A histidine lies on one helix of the binding site, with glycines, a serine and a tyrosine further along and leucines on a neighbouring helix. The target is an HPt domain-containing protein from Bdellovibrionota, and the design is a 73-residue minibinder that meets it with two helices. Every structure and binding change here is computed, and none is measured.

Target sequence: MLILIFTRSTPISSLKNIPEELLPLIPGYLENRSKELLELRSLVSSNDLEGIKKIGHKLAGNAGSYGLPELGAIGAKLEESVIMDNINSLLNEYESLLKNYQEDISKL

Starting binder: DSEELEELLERALRNVLYFLAKDEMSDDDFELDYKTVLFLYSKVEGTEKARKLERRFNRVRRAYEEYERRRQQ

Backbone model:
Amino acid sequence: MLILIFTRSTPISSLKNIPEELLPLIPGYLENRSKELLELRSLVSSNDLEGIKKIGHKLAGNAGSYGLPELGAIGAKLEESVIMDNINSLLNEYESLLKNYQEDISKL
Amino acid sequence: DSEELEELLERALRNVLYFLAKDEMSDDDFELDYKTVLFLYSKVEGTEKARKLERRFNRVRRAYEEYERRRQQ
């Protein structure tokens, strides 16, 4: 009996909410977010919760302008988080999203 | 399509003005966000929504011009 378990390779749907006219700006946006992820990891190392909340608020506010609501959702969760283990889990999710977006952009 | 771009423009303007007012806009984000605002505004120019957003757009543009002036020192 064959169980239909499909490994979902990255569908291009990760970019589906981005107006085509904004696509040329997305690589720069993702590069800025990659630098920001490094900053967030540094803030975790120094237990700087207020710095993390500021970046979370900024990410929550700007990601929707670029058609990337999943990044915005991470920003909102970072803004509310006070437990470093939860913040680290969010940063791992953030990193995975960035890698997926960067991979999908390269296939265009 | 035009309605979607108008909504993105309004959101982008609101976001930029919010972080400028708090002195929390990084240079890297301002450079990119300004390009995005310029692009979106050009795409919806002439619509009623764009006319309503003109003051906000001009506030962002003037802020960017001041930022550029300071960088040229």
């Amino acid at each position: 009996m064959l169980i239909l378990i499909f490994t979902r390779s990255t569908p291009i749907s990760s970019l589906k909410n981005i107006p085509e006219e904004l696509l040329p700006l997305i690589p720069g946006y993702l590069e800025n977010r990659s630098k920001e992820l490094l900053e967030l990891r540094s803030l975790v190392s120094s237990n700087d919760l207020e710095g993390i909340k500021k970046i979370g608020h900024k990410l929550a506010g700007n990601a929707g302008s670029y058609g990337l609501p999943e990044l915005g959702a991470i920003g909102a969760k970072l803004e509310e988080s006070v437990i470093m283990d939860n913040i680290n889990s969010l940063l791992n999710e953030y990193e995975s999203l960035l890698k997926n977006y960067q991979e999908d952009i390269s296939k265009l | 399509d035009s309605e979607e771009l108008e909504e993105l423009l309004e959101r982008a303007l609101r976001n930029v003005l919010y972080f400028l007012a708090k002195d929390e806009m990084s240079d890297d984000d301002f450079e990119l966000d300004y390009k995005t605002v310029l692009f979106l505004y050009s795409k919806v120019e002439g619509t009623e929504k764009a006319r309503k957003l003109e003051r906000r757009f001009n506030r962002v543009r003037r802020a960017y011009e001041e930022y550029e002036r300071r960088r040229q020192q």

Substitutions are always in the binder, and each mutant is made from and compared with the best design so far.

What is the expected binding outcome of A12S, in the first helix?

Result: Probably unchanged binding. Alanine only grazes target S65, and serine does the same, its hydroxyl finding no steady partner on the target. The starting design stays.

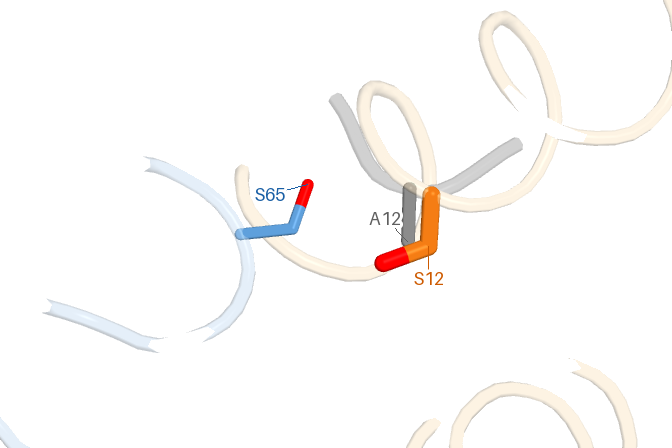
A12S beside target S65, with the old side chain gray, the new one orange and target residues blue. Dashes in these pictures mark polar contacts in a single prediction; the text goes by what most predictions agree on, which may be fewer bonds.

How would you characterise the effect of R11Y, one position earlier?

Result: Favourable: predicted binding improves. Arginine lies against target G64 and hydrogen-bonds to its backbone. Tyrosine bonds to the backbone of target G61 instead and covers G61, G64 and S65. Glycines leave the backbone exposed, which plausibly suits a flat ring with a polar tip. R11Y is carried forward.

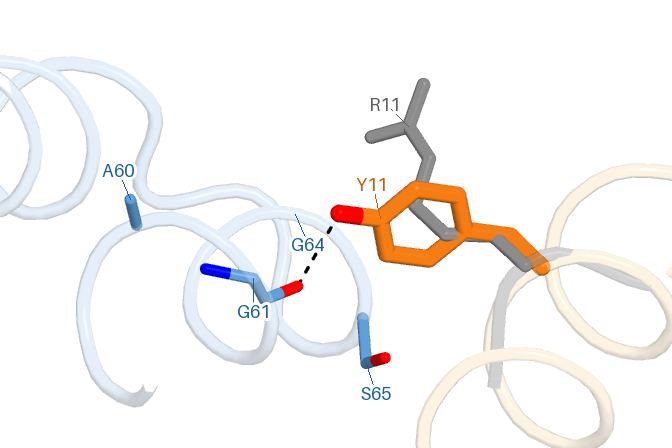
R11Y with target A60, G61, G64 and S65.

Would Y11F likely compromise the hold of the binder on the target?

Result: Yes, the predicted hold weakens greatly. The ring still rests on target G64 and S65, but the bond to G61 is gone, and binder L5 and L8 slip off target P19. Only a hydroxyl has been removed, so a ring here seems to need that anchor. Y11 stays.

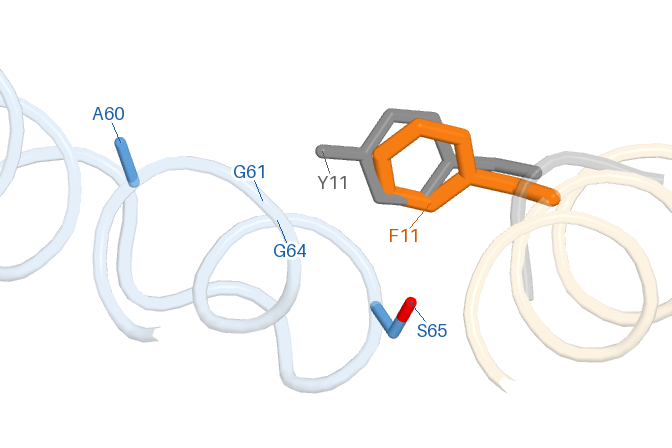
Y11F with target A60, G61, G64 and S65.

What is the expected binding outcome of L9Y, also in the first helix?

Result: Probably diminished binding. Neither side chain makes steady contact with the target. Elsewhere, binder F19 gains contact with target G61 and binder F39 with target L22, so the contacts do not explain the decline. L9 stays.

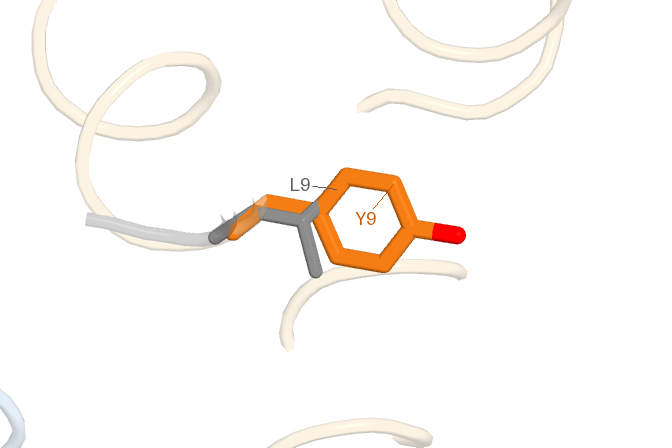
L9Y, with no target residue close enough to draw.

How would you characterise the effect of K43L, in the second helix?

Result: Neutral: predicted binding is about the same. Lysine only brushes target E21, whereas leucine settles against it but cannot pair with its charge. Binder L5 also loses target P19. The substitution is not kept.

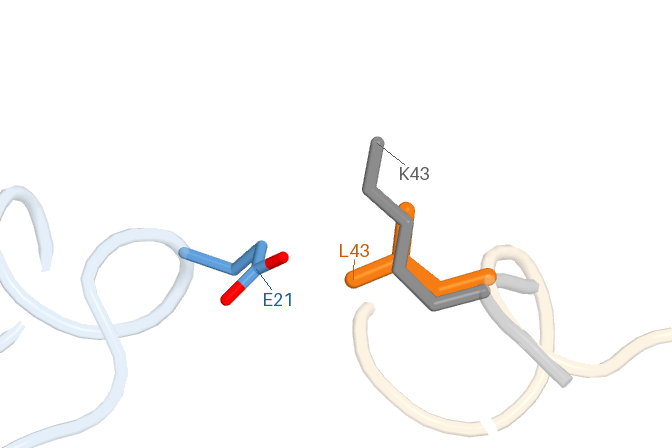
K43L beside target E21.

Would E24T, in the loop between the helices, likely compromise the hold?

Result: Unlikely; the predicted hold stays much the same. Glutamate skims target K54 and K58, and threonine skims only K58. With no steady salt bridge at this stage, there is apparently little to lose. E24 stays.

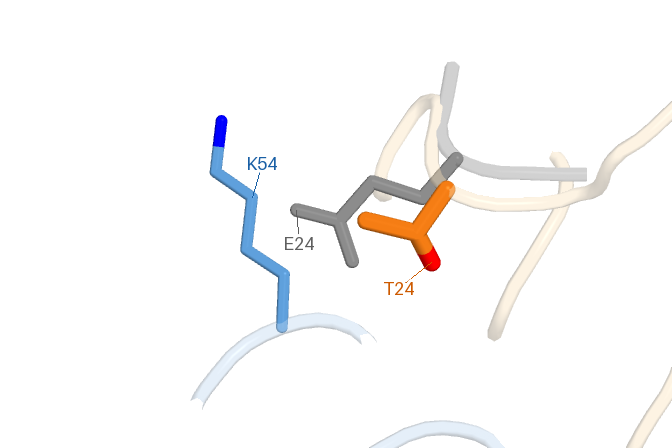
E24T near target K54.

What is the expected binding outcome of L40F, in the second helix?

Result: Probably much diminished binding. Both side chains rest on target L22, but the first helix changes its contacts. Binder L8 loses target S65, and binder N15 trades contact with target N62 for a hydrogen bond to the G61 backbone. The ring may disturb how the binder sits, though A12S shifts N15 similarly at no evident cost. L40 stays.

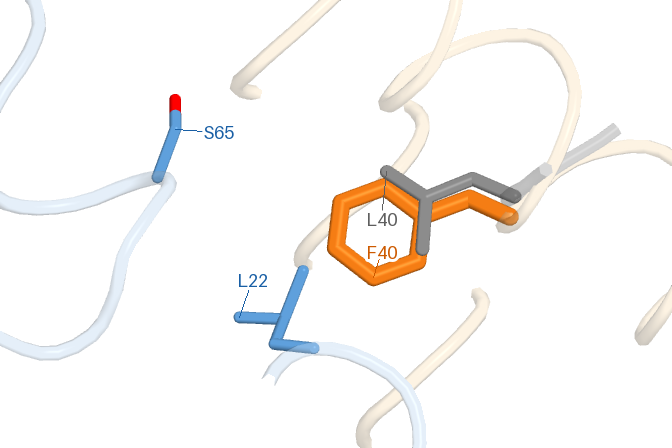
L40F with target L22 and S65.

How would you characterise the combined effect of Y11A, A12L and L32N?

Result: Favourable: predicted binding improves. Alanine at 11 gives up the tyrosine's bond and hardly reaches target G61, while leucine at 12 now lies against target N62 and S65. In the second helix, position 32 exchanges greasy contact with target Y29 and Y66 for backbone-involving hydrogen bonds with target L25 and Y66.

Elsewhere, binder L8 gains a backbone hydrogen bond with target S65 and binder E24 forms a salt bridge with target K54, while binder L5 and L8 leave target P19. The tyrosine is evidently dispensable in this setting, but no single substitution can take the credit. All three are carried forward.

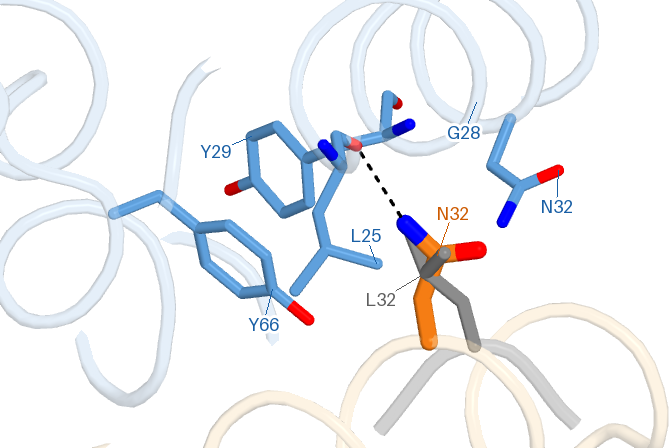
L32N with target L25, G28, Y29, N32 and Y66.

Would N15D, in the first helix, likely compromise the hold?

Result: Yes, the predicted hold suffers badly. Asparagine rests on target G61, whereas aspartate hydrogen-bonds to target S65. Contacts with target P19 return, but binder L8 loses its backbone bond with S65 and binder L12 loses target N62. A charge in this close-fitting spot may be costly to bury and may shift the helix. N15 stays.

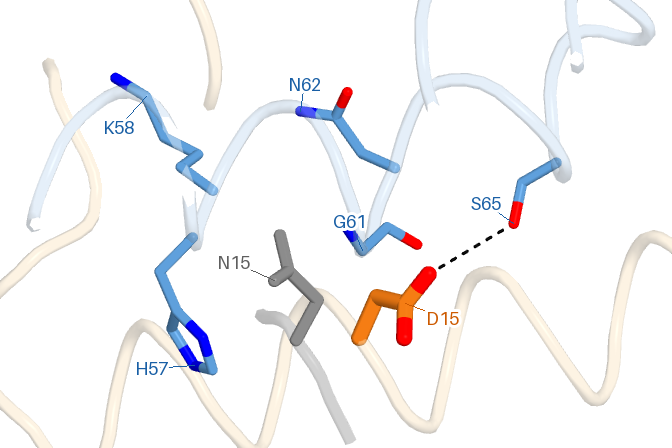
N15D with target H57, K58, G61, N62 and S65.

What is the expected binding outcome of L12T?

Result: Probably much diminished binding. Leucine spans target N62 and S65, while threonine only grazes S65, and binder L8 again loses its backbone bond there. The shorter, more polar side chain seems unable to fill the space, which suggests that leucine matters in the current design. L12 stays.

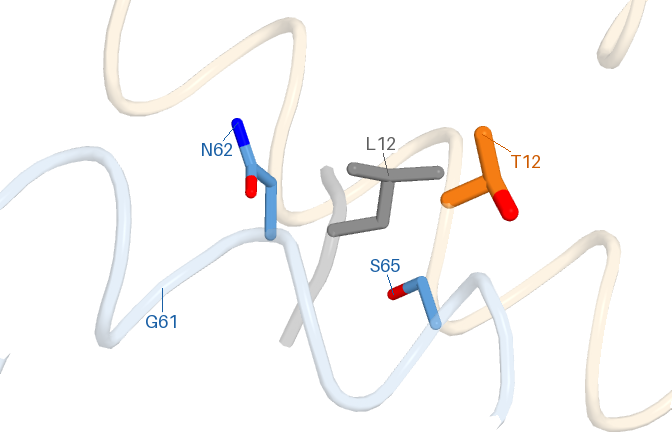
L12T with target G61, N62 and S65.

How would you characterise the effect of L8G, one helical turn earlier?

Result: Strongly favourable: predicted binding improves greatly. Glycine gives up leucine's side-chain contact with target S65 but keeps the backbone hydrogen bond. Binder N32 also gains contact with target G28 and a further hydrogen bond to target Y66. Although glycine usually destabilises a helix, removing bulk here may let both helices seat better. L8G is carried forward.

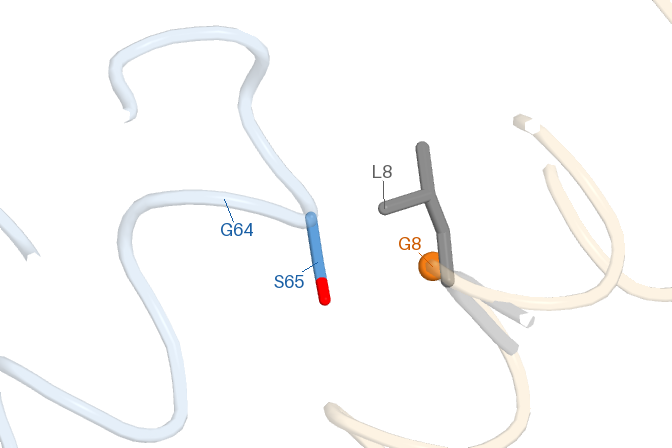
L8G with target G64 and S65.

Would L5I, D28L and T36I together likely compromise the hold?

Result: Yes, the predicted hold is far weaker. Position 5 loses its faint contact with target P19. Leucine at 28 still touches target N32, but without the aspartate's backbone bond to it or its salt bridge to target K35. Isoleucine at 36 touches more of the target, adding L25 and S65, yet lacks threonine's hydrogen bond to Y66. Binder N32 also loses bonds to target L25 and Y66.

Extra greasy contact apparently fails to replace these polar links, although the blame cannot be divided. None of the three is kept.

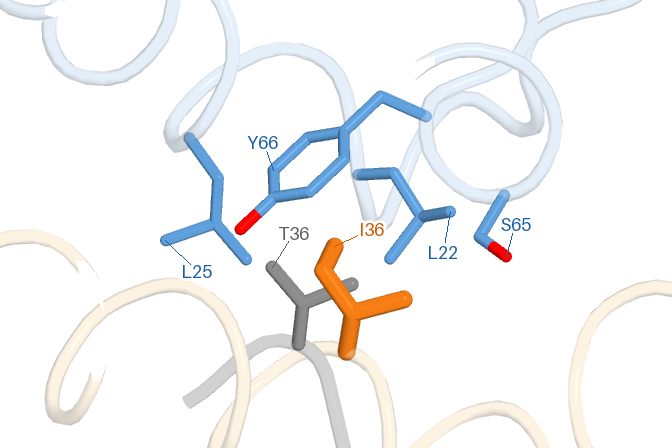
T36I with target L22, L25, S65 and Y66.

What is the expected binding outcome of combining G8L, L12H and F19W?

Result: Probably diminished binding. Leucine at 8 touches target P19 and S65, but the backbone bond is lost. Histidine at 12 hydrogen-bonds to target S65 and reaches Y66, leaving N62. Tryptophan at 19 lies on target H57 and K58 as phenylalanine does. Meanwhile binder N15 loses target G61, and binder N32 loses its backbone-involving bonds with target L25 and Y66.

Undoing L8G could account for the decline, but the other two substitutions are not tested separately. The best design so far stands.

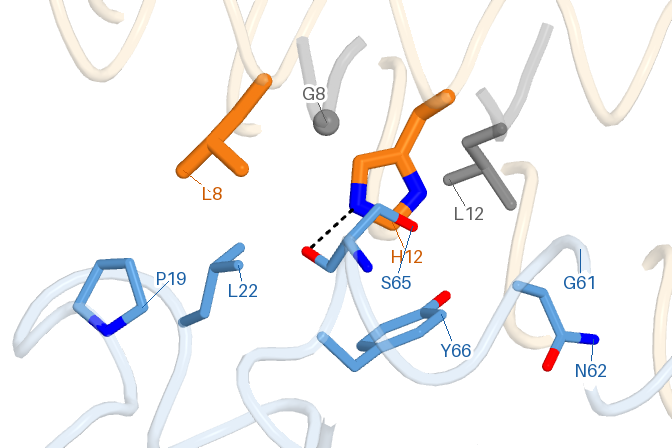
L12H and G8L with target P19, L22, G61, N62, S65 and Y66.

How would you characterise the effect of L40Y?

Result: Neutral: predicted binding hardly changes. In this design leucine only brushes target S65. Tyrosine rests against target L22 and S65 and hydrogen-bonds to the S65 backbone, but binder N32 loses a bond to target Y66, perhaps cancelling the gain. A ring can therefore fit here, though either the hydroxyl or the intervening substitutions could explain the contrast with L40F. L40 stays.

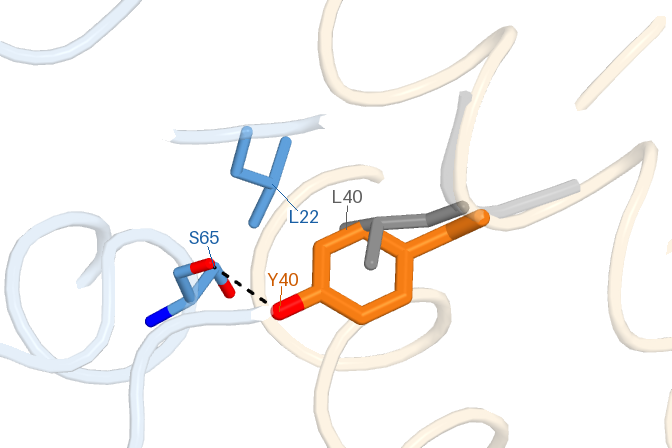
L40Y with target L22 and S65.

Would Y41R, at the next position, likely compromise the hold?

Result: Unlikely; the predicted hold is about the same. Neither tyrosine nor arginine has steady contact with the target, so the added charge presumably has nothing there to act on. Y41 stays.

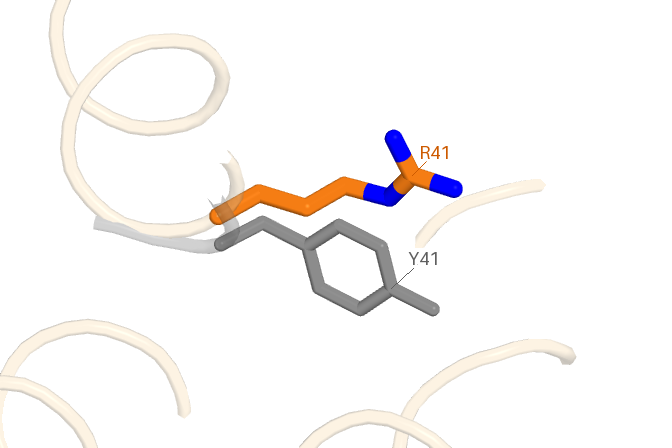
Y41R, with no target residue close enough to draw.

What is the expected binding outcome of Y18L, D29R and T36V together?

Result: Probably much diminished binding. The mutant cannot be placed reliably on the target, so only the old contacts offer clues. Binder Y18 lies against target H57, binder D29 forms salt bridges with target R33 and K58, and binder T36 hydrogen-bonds to target Y66. Arginine would bring a positive charge to positive partners, and valine has no hydroxyl to offer. Any of the three might contribute, and none is kept.

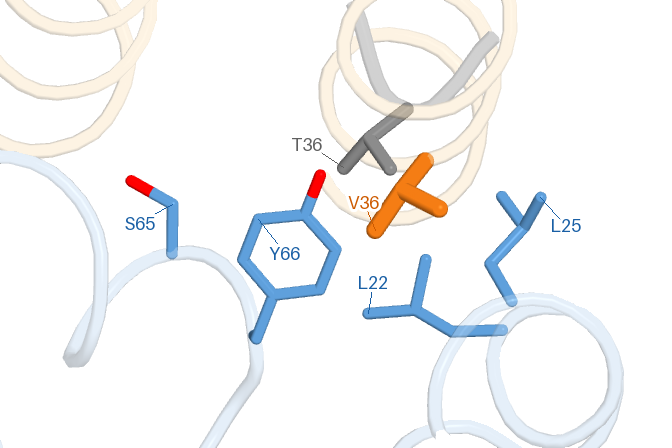
T36V, laid onto the earlier design's pose, with target L22, L25, S65 and Y66.

The best design overall is the one reached with L8G, which differs from the start by L8G, R11A, A12L and L32N. Its interface is modelled with confidence, and its predicted binding is far better than the start's.

Final binder: DSEELEEGLEALLRNVLYFLAKDEMSDDDFENDYKTVLFLYSKVEGTEKARKLERRFNRVRRAYEEYERRRQQ

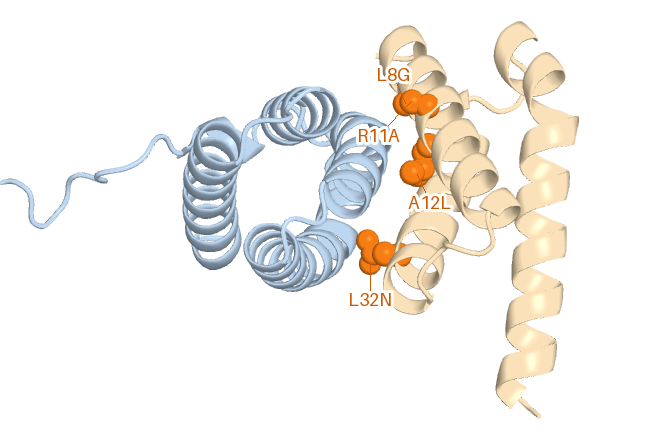
The final complex, with the target pale blue, the binder pale orange and side chains that differ from the start as orange spheres.

So what does this target want from a binder? Along target G61, N62 and S65, the predictions favour a close-fitting first helix, with glycine at binder position 8, leucine at 12 and neutral asparagine at 15. Alanine serves at 11 in that arrangement. Binder Y18 and F19 cover target H57, and F19 also covers K58, though neither is changed alone.

On the second helix, the favoured design surrounds target Y66 with hydrogen-bonding partners at binder N32, D33 and T36, while binder F39 rests on target E21 and L22. Binder D28 and D29 meet the positive charges of target K35, R33 and K58. The evidence for positions 28, 29, 32 and 36 comes from combined substitutions, and 33 and 39 are untested. Binder E24 and K43 end up in salt bridges, although replacing either earlier makes little predicted difference.

The predictions argue against bulk at binder position 8, threonine at 12, aspartate at 15, tyrosine at 9 and phenylalanine at 11 or 40, each in the design where it is tried. They also disfavour combinations that strip polar links from the second helix, even when greasy contact grows.